The starting design is a 94-residue helical minibinder that lies across the strands of its target, the protein RnfH from Cereibacter sphaeroides.

Target sequence: MIVGVAYAKPTVQVWKHVDVPEGTSAREAIERSGLLAQFPEIDLEVNKVGIFGAICPLDRTLAEGDRVEIYRPIHPEAELLEKKR

Starting binder sequence: GYSEKEIKAMAKEILNKEDGGPEVNVPLEGGYLKMAKRILKFLKKEFANASPKIKKVVKRLEKRVKNNTTGPENVAAGAIFDVMEIREILKAEQ

In silico complex, binder last:
Amino acid sequence: MIVGVAYAKPTVQVWKHVDVPEGTSAREAIERSGLLAQFPEIDLEVNKVGIFGAICPLDRTLAEGDRVEIYRPIHPEAELLEKKR
Amino acid sequence: GYSEKEIKAMAKEILNKEDGGPEVNVPLEGGYLKMAKRILKFLKKEFANASPKIKKVVKRLEKRVKNNTTGPENVAAGAIFDVMEIREILKAEQ
Repeated sequence: MIVGVAYAKPTVQVWKHVDVPEGTSAREAIERSGLLAQFPEIDLEVNKVGIFGAICPLDRTLAEGDRVEIYRPIHPEAELLEKKR
Repeated sequence: GYSEKEIKAMAKEILNKEDGGPEVNVPLEGGYLKMAKRILKFLKKEFANASPKIKKVVKRLEKRVKNNTTGPENVAAGAIFDVMEIREILKAEQ
């Protein structure tokens, strides 16, 4: 089955398609994607992940066409600055 | 922050990119939630009469913006991924 794995930084957004077996977890898809090597700052014990904006555990079983998204940590100070703009 | 005109131009550039690789380079700046809302507004207008697959993507972005579960920066990034997904759907429908 084909799933997506996506990660964004302030200047670049990457979304890769990965062919994985049925029953593949979010963690496994991320590991197969090569994004951990491409972005060494990703730490799955720190970065939350989700599917289409819904946070999920790393052992979540994926379905055909799911996009696993790796989230940068929420920064309360950055949210406050956004409200000022 | 991006004006509505700048957001429209950026979204159209992504949608029209013929050699759509896995990567786009959109600077995400302060005003992240506002940026995501402007992308949503553009997509709702541009794809009002589009296929069910495209409308599903737009509706998913609307829910992401409303809930803001992952924080504004991640919501803005998600909006970019949703534009890229619409591009892939349009390409497949050609």

All structures and binding effects described here are computational predictions, not experimental measurements. Residues belong to the binder unless marked as the target's.

A long binder loop runs alongside a target strand, with Pro22, Val24 and Leu28 forming backbone-to-backbone hydrogen bonds to target Trp15, Gln13 and Pro10, respectively. The fourth helix sets Phe81 against the strands and places Asp82 and Glu85 in salt bridges with target Arg67. Near the start of that helix, Thr70 and Asn74 meet target Tyr71. The second helix reaches target Glu82, and the third rests against target Phe52. This design is the first lead, and each new design is made from, and compared with, the current lead.

Incorporating Gly31Lys is predicted to leave affinity about the same. The loop glycine only grazes target Glu82 and Arg85, and the lysine finds no lasting partner despite the nearby acid. Tyr32 and Leu33 lose their backbone hydrogen bonds to target Glu82 while small contacts form elsewhere. The mutation is not kept.

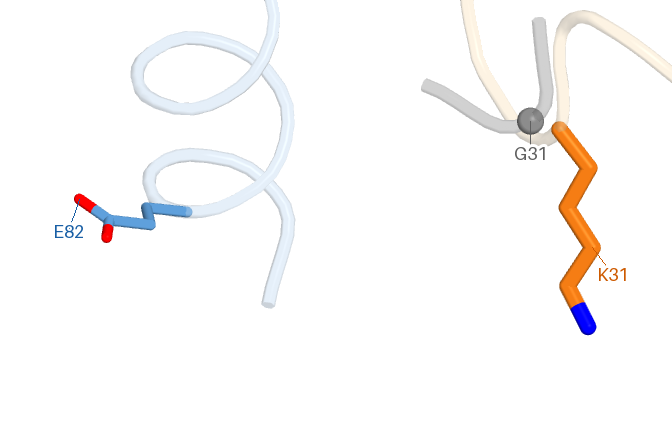
Gly31Lys near target Glu82, with the old residue in gray, the new side chain in orange and target residues in blue. Only one of the repeated predictions is pictured each time, with dashes for its possible hydrogen bonds; a bond that most other predictions lack is treated as absent in the text.

Glu23Phe produces essentially unaltered binding in the model. The loop glutamate already lies against target Val12 and Val14, and the ring keeps both contacts and adds target Gln38. A hydrophobic residue should suit the valines, but losses elsewhere, including the packing of Val24 against target Gln13, may offset any gain. Glu23 stays.

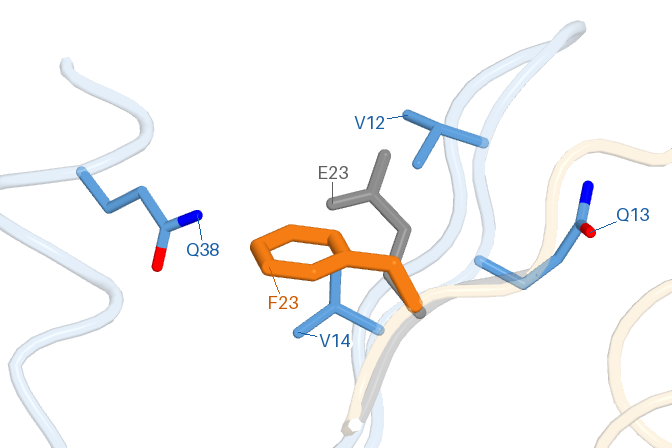
Glu23Phe with target Val12, Gln13, Val14 and Gln38.

With Leu28Lys, predicted affinity falls below that of the current lead. Leucine both rests against target Pro10 and hydrogen-bonds to its backbone, whereas lysine hardly reaches it. Val26 takes over those contacts, and Pro22 loses its bond to target Trp15. Replacing a hydrophobic side chain with a charged one appears to shift the loop along the target, and leucine is retained.

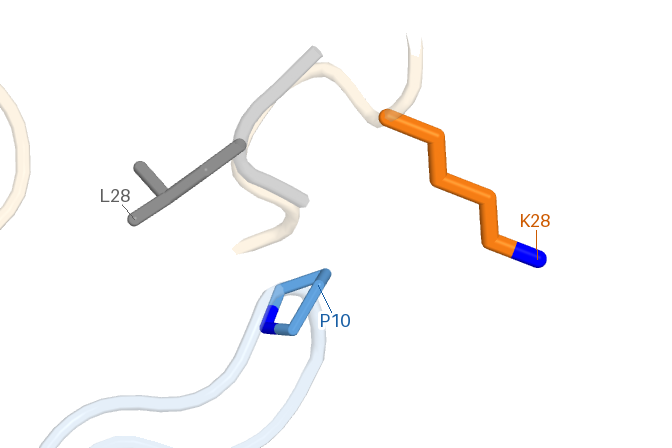
Leu28Lys beside target Pro10, with the old binder superposed on the new pose.

For the design combining Val24Leu, Thr69Trp and Phe81Tyr, computed binding is about unchanged. Leu24 preserves the backbone bond to target Gln13 but not the packing. Trp69 lies against target Gly53 and Ala54, where the loop threonine made only glancing contacts. Tyr81 gives up target Gln13, Val14 and Trp15, but reaches target Glu69 and hydrogen-bonds to the backbone of target Tyr7 and Ala8. The individual effects cannot be separated, and none of the three is adopted.

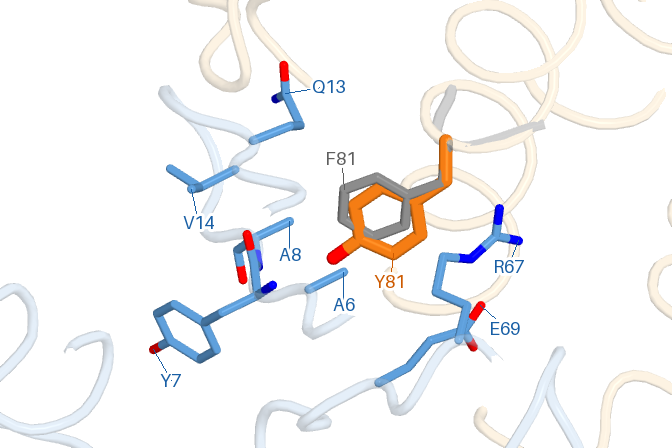
Phe81Tyr among target Ala6, Tyr7, Ala8, Gln13, Val14, Arg67 and Glu69.

Gly30Pro is a predicted improvement and becomes the current lead. Neither residue holds a stable contact with the target in this comparison, and Leu33 and Pro72 each lose one, so the contacts do not explain the gain. Proline restricts the backbone far more than glycine does and may steady the loop in its bound shape.

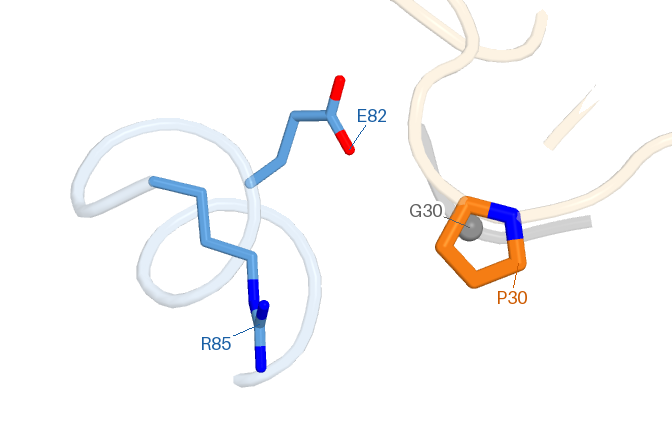
Gly30Pro with target Glu82 and Arg85.

Phe81Ile leaves modelled binding much as it is. The ring spans target Ala6 to Ala8, Gln13 to Trp15, and Arg67, while the smaller isoleucine reaches only target Trp15 and Arg67. A hydrophobic side chain may therefore be enough at this helical position, even with less coverage. The lead keeps phenylalanine.

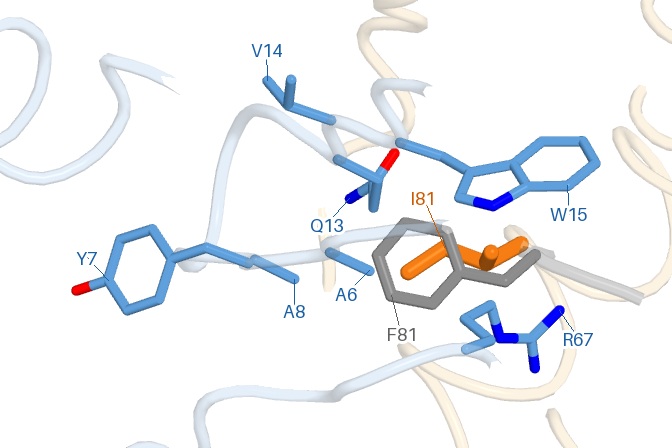
Phe81Ile among target Ala6, Tyr7, Ala8, Gln13, Val14, Trp15 and Arg67.

Introducing Pro27Met is not expected to alter affinity appreciably. The loop proline brushes target Pro10 and Thr11, and the longer methionine settles against the latter. Contact with this small polar residue seems to add little, and the mutation is set aside.

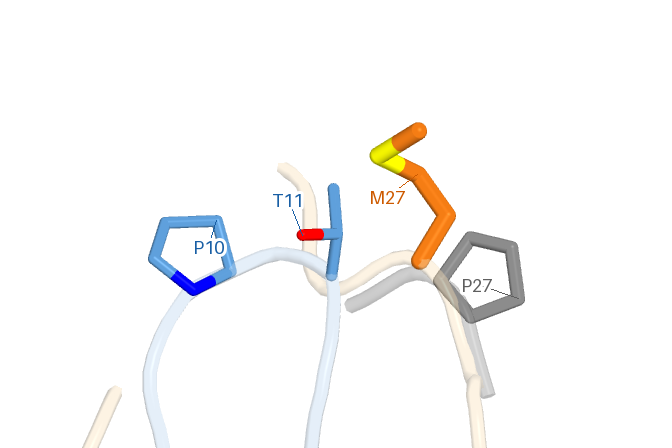
Pro27Met beside target Pro10 and Thr11.

Met84Leu yields about the same predicted binding as the current lead. Both side chains extend from the fourth helix onto target Trp15, suggesting that either provides an adequate nonpolar surface for the indole ring. Met84 remains.

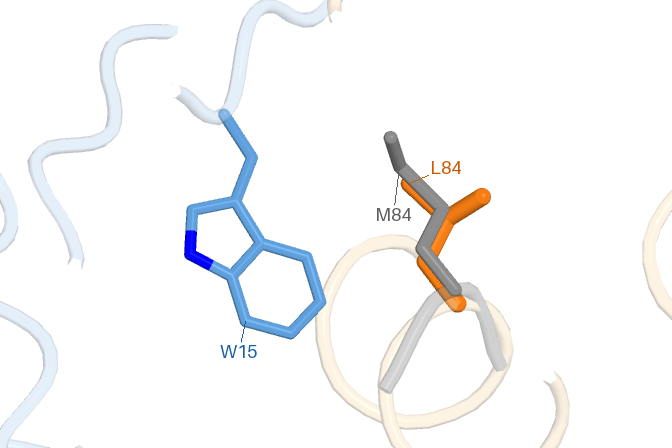
Met84Leu against target Trp15.

With Asn25Lys, Leu28Pro and Gly31Asp together, computed affinity is diminished. Lys25 lacks the asparagine's hydrogen bond to the backbone of target Thr11, Pro28 loses the leucine's hold on target Pro10, and Asp31 finds no stable partner. Further along the loop, Pro22 loses its bond to target Trp15 and Glu23 leaves target Val12 and Val14. The resemblance to Leu28Lys points to position 28, although this design does not isolate it. The combination is dropped.

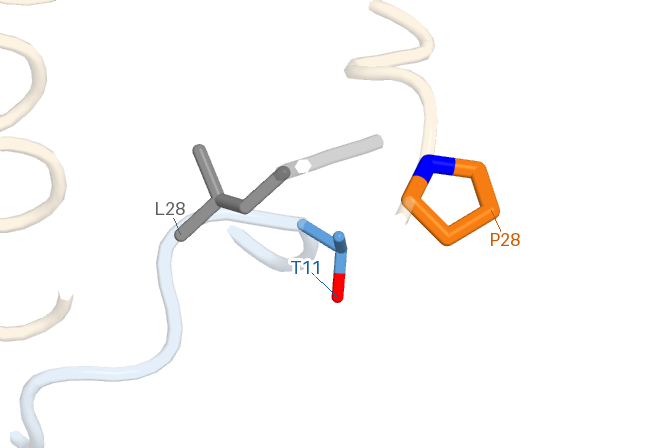
Leu28Pro near target Thr11, with the old binder superposed on the new pose.

For Ala11Val, Asn25Lys and Val58Ile together, the prediction is improved binding, and all three enter the current lead. Lys25 exchanges the hydrogen bond to target Thr11 for contact with target Val12, which suits the aliphatic stretch of a lysine. Binder positions 11 and 58, in the first and third helices, have no sustained target contact before or after, though their larger side chains might improve internal packing. No single mutation can be credited.

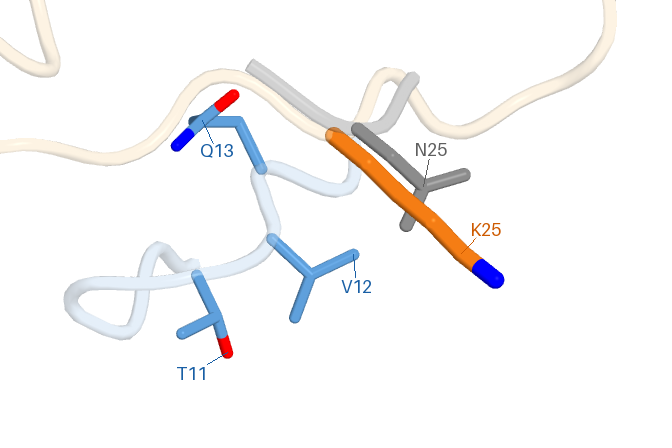
Asn25Lys with target Thr11, Val12 and Gln13.

Incorporating Thr70Ile is predicted to reduce affinity. In the loop before the fourth helix, isoleucine keeps the threonine's contacts with target Ile55 and Tyr71 and adds target Gly53. However, Arg64 loses both its packing against target Phe52 and its salt bridge to target Glu69. The extra bulk may disturb neighbouring interactions worth more than the new one, and Thr70 is retained.

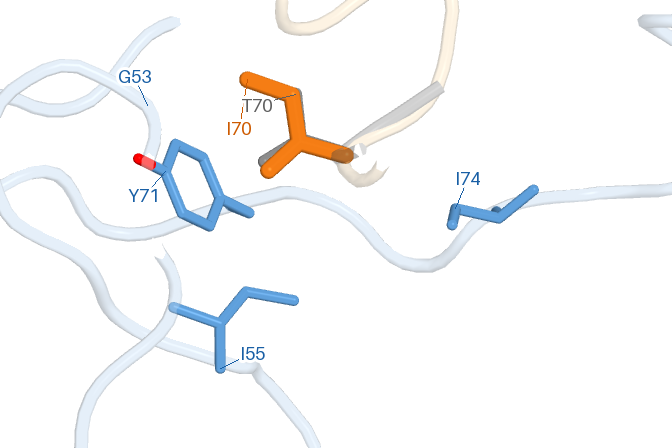
Thr70Ile with target Gly53, Ile55, Tyr71 and Ile74.

Pro22Tyr produces little change in computed binding. The backbone bond to target Trp15 persists, and the new ring lies against target Trp15 and His17. Glu88 meanwhile loses its contact with the same tryptophan, so one interaction may simply replace another. The lead is unchanged.

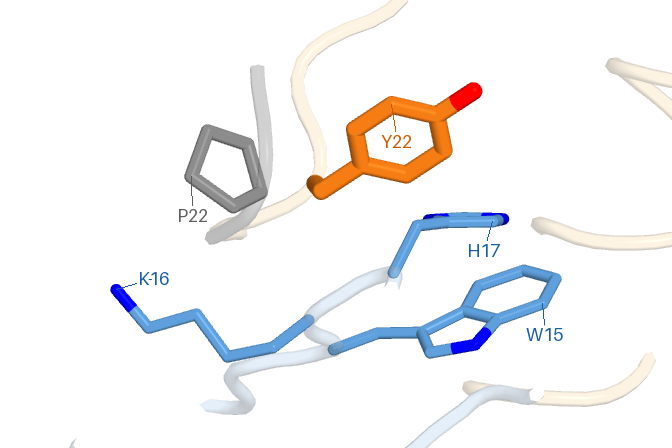
Pro22Tyr beside target Trp15, Lys16 and His17.

With Leu28Phe, predicted affinity is lower than in the current lead. Phenylalanine preserves both the backbone bond and the packing at target Pro10 and also reaches target Gln13, so its own contacts do not account for the decline. Hydrophobicity alone seems insufficient here, and the loop may depend on the size and shape of leucine, which stays.

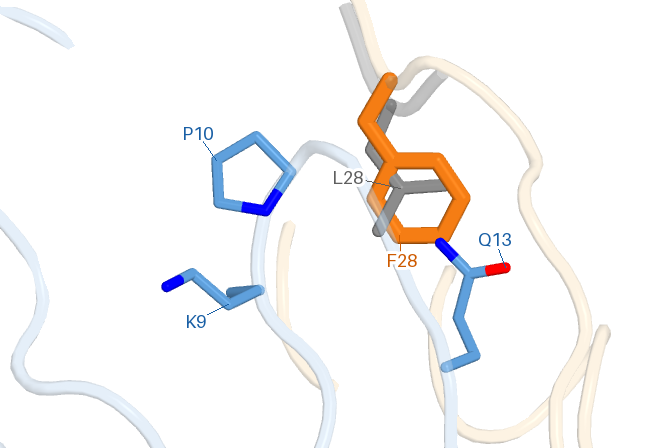
Leu28Phe with target Lys9, Pro10 and Gln13.

For Asn74Lys, modelled binding is greatly weakened. The asparagine, early in the fourth helix, lies against target Tyr71 and hydrogen-bonds to the backbone of target Arg72. Lysine contacts target Tyr71 and Ile55 but forfeits that bond. The salt bridge from Arg64 to target Glu69 and the bond from Pro22 to target Trp15 also disappear, suggesting that the short, neutral amide helps seat the whole binder. The mutation is discarded.

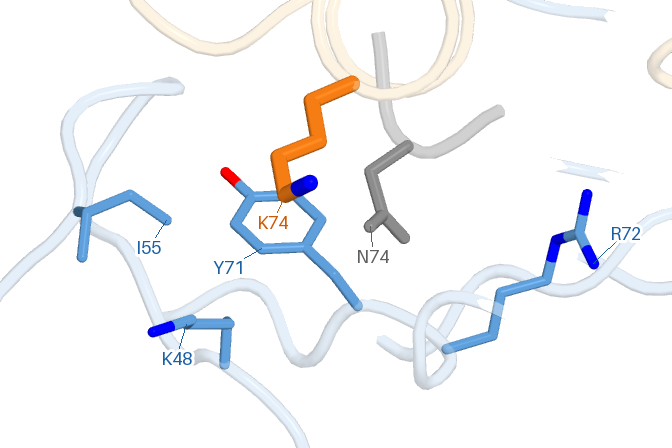
Asn74Lys with target Lys48, Ile55, Tyr71 and Arg72.

Leu43Ala is a computed improvement on the current lead and is carried forward. This second-helix position has no stable target contact with either side chain, and the interface contacts are unchanged, leaving the gain unexplained. A subtle adjustment in the packing of the binder's helices is one possibility.

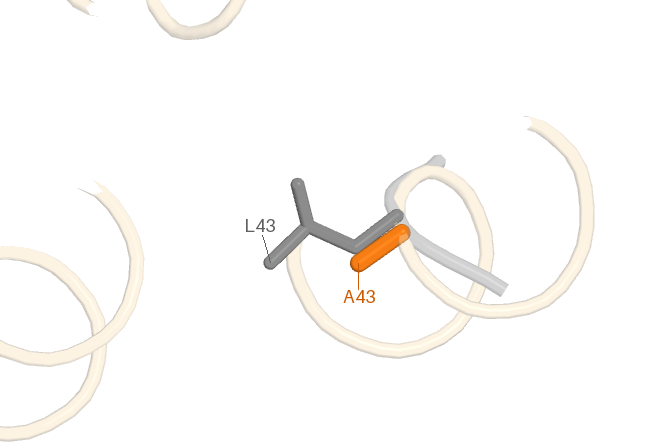
Leu43Ala, with no target residue close enough to be drawn.

Leu28Pro on its own sharply weakens predicted binding and is not kept. The leucine's backbone bond and packing at target Pro10 give way to a glancing contact with target Thr11. Pro22 and Val24 also lose their backbone pairing with target Trp15 and Gln13. Proline has no amide hydrogen and constrains the chain, which probably prevents the loop from lying in its usual register. This supports the inference that it harmed the earlier triple mutant.

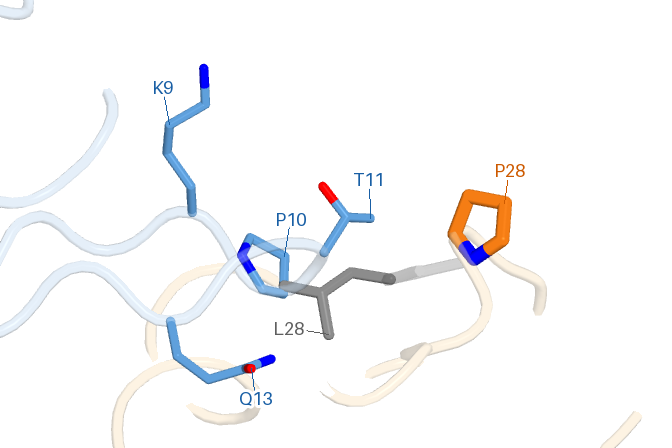
Leu28Pro with target Lys9, Pro10, Thr11 and Gln13.

The best design overall carries Ala11Val, Asn25Lys, Gly30Pro, Leu43Ala and Val58Ile. It is predicted to bind far better than the starting design, and its interface is modelled with confidence.

Final binder sequence: GYSEKEIKAMVKEILNKEDGGPEVKVPLEPGYLKMAKRILKFAKKEFANASPKIKKVIKRLEKRVKNNTTGPENVAAGAIFDVMEIREILKAEQ

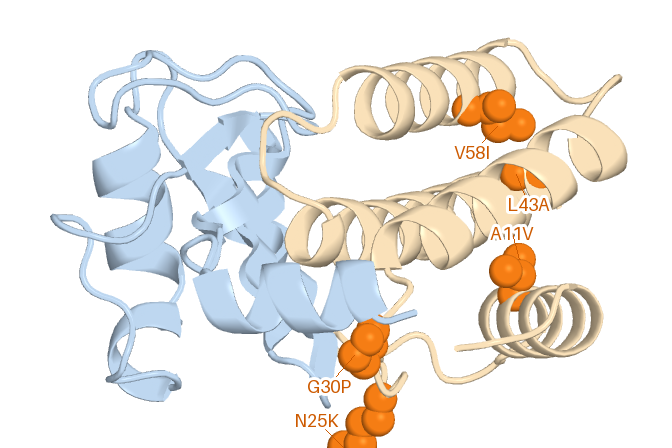
The whole final complex, with the target in pale blue, the binder in pale orange and the side chains that differ from the start as orange spheres.

Against this target, the predictions favor a loop whose backbone pairs with target Trp15, Gln13 and Pro10 through binder positions 22, 24 and 28, with leucine preferred at 28. Beside target Tyr71 they favor small polar residues: threonine at 70 and, especially, an asparagine at 74 that bonds to the backbone of target Arg72. Hydrophobic side chains at 81 and 84 cover target Trp15, with some latitude in shape. The final model also retains salt bridges from Asp82 and Glu85 to target Arg67, Glu73 to target Arg72 and Arg64 to target Glu69, although no mutation tests these directly.

The substitutions to avoid are lysine, phenylalanine or proline at 28, isoleucine at 70 and lysine at 74. Larger side chains at 22, 23 and 27 add contacts without a predicted benefit. The computed gains come instead from proline at 30, alanine at 43, and the combination of Val11, Lys25 and Ile58, changes that lie mostly outside the main contacts and leave the backbone pairing and the Asn74 hydrogen bond intact.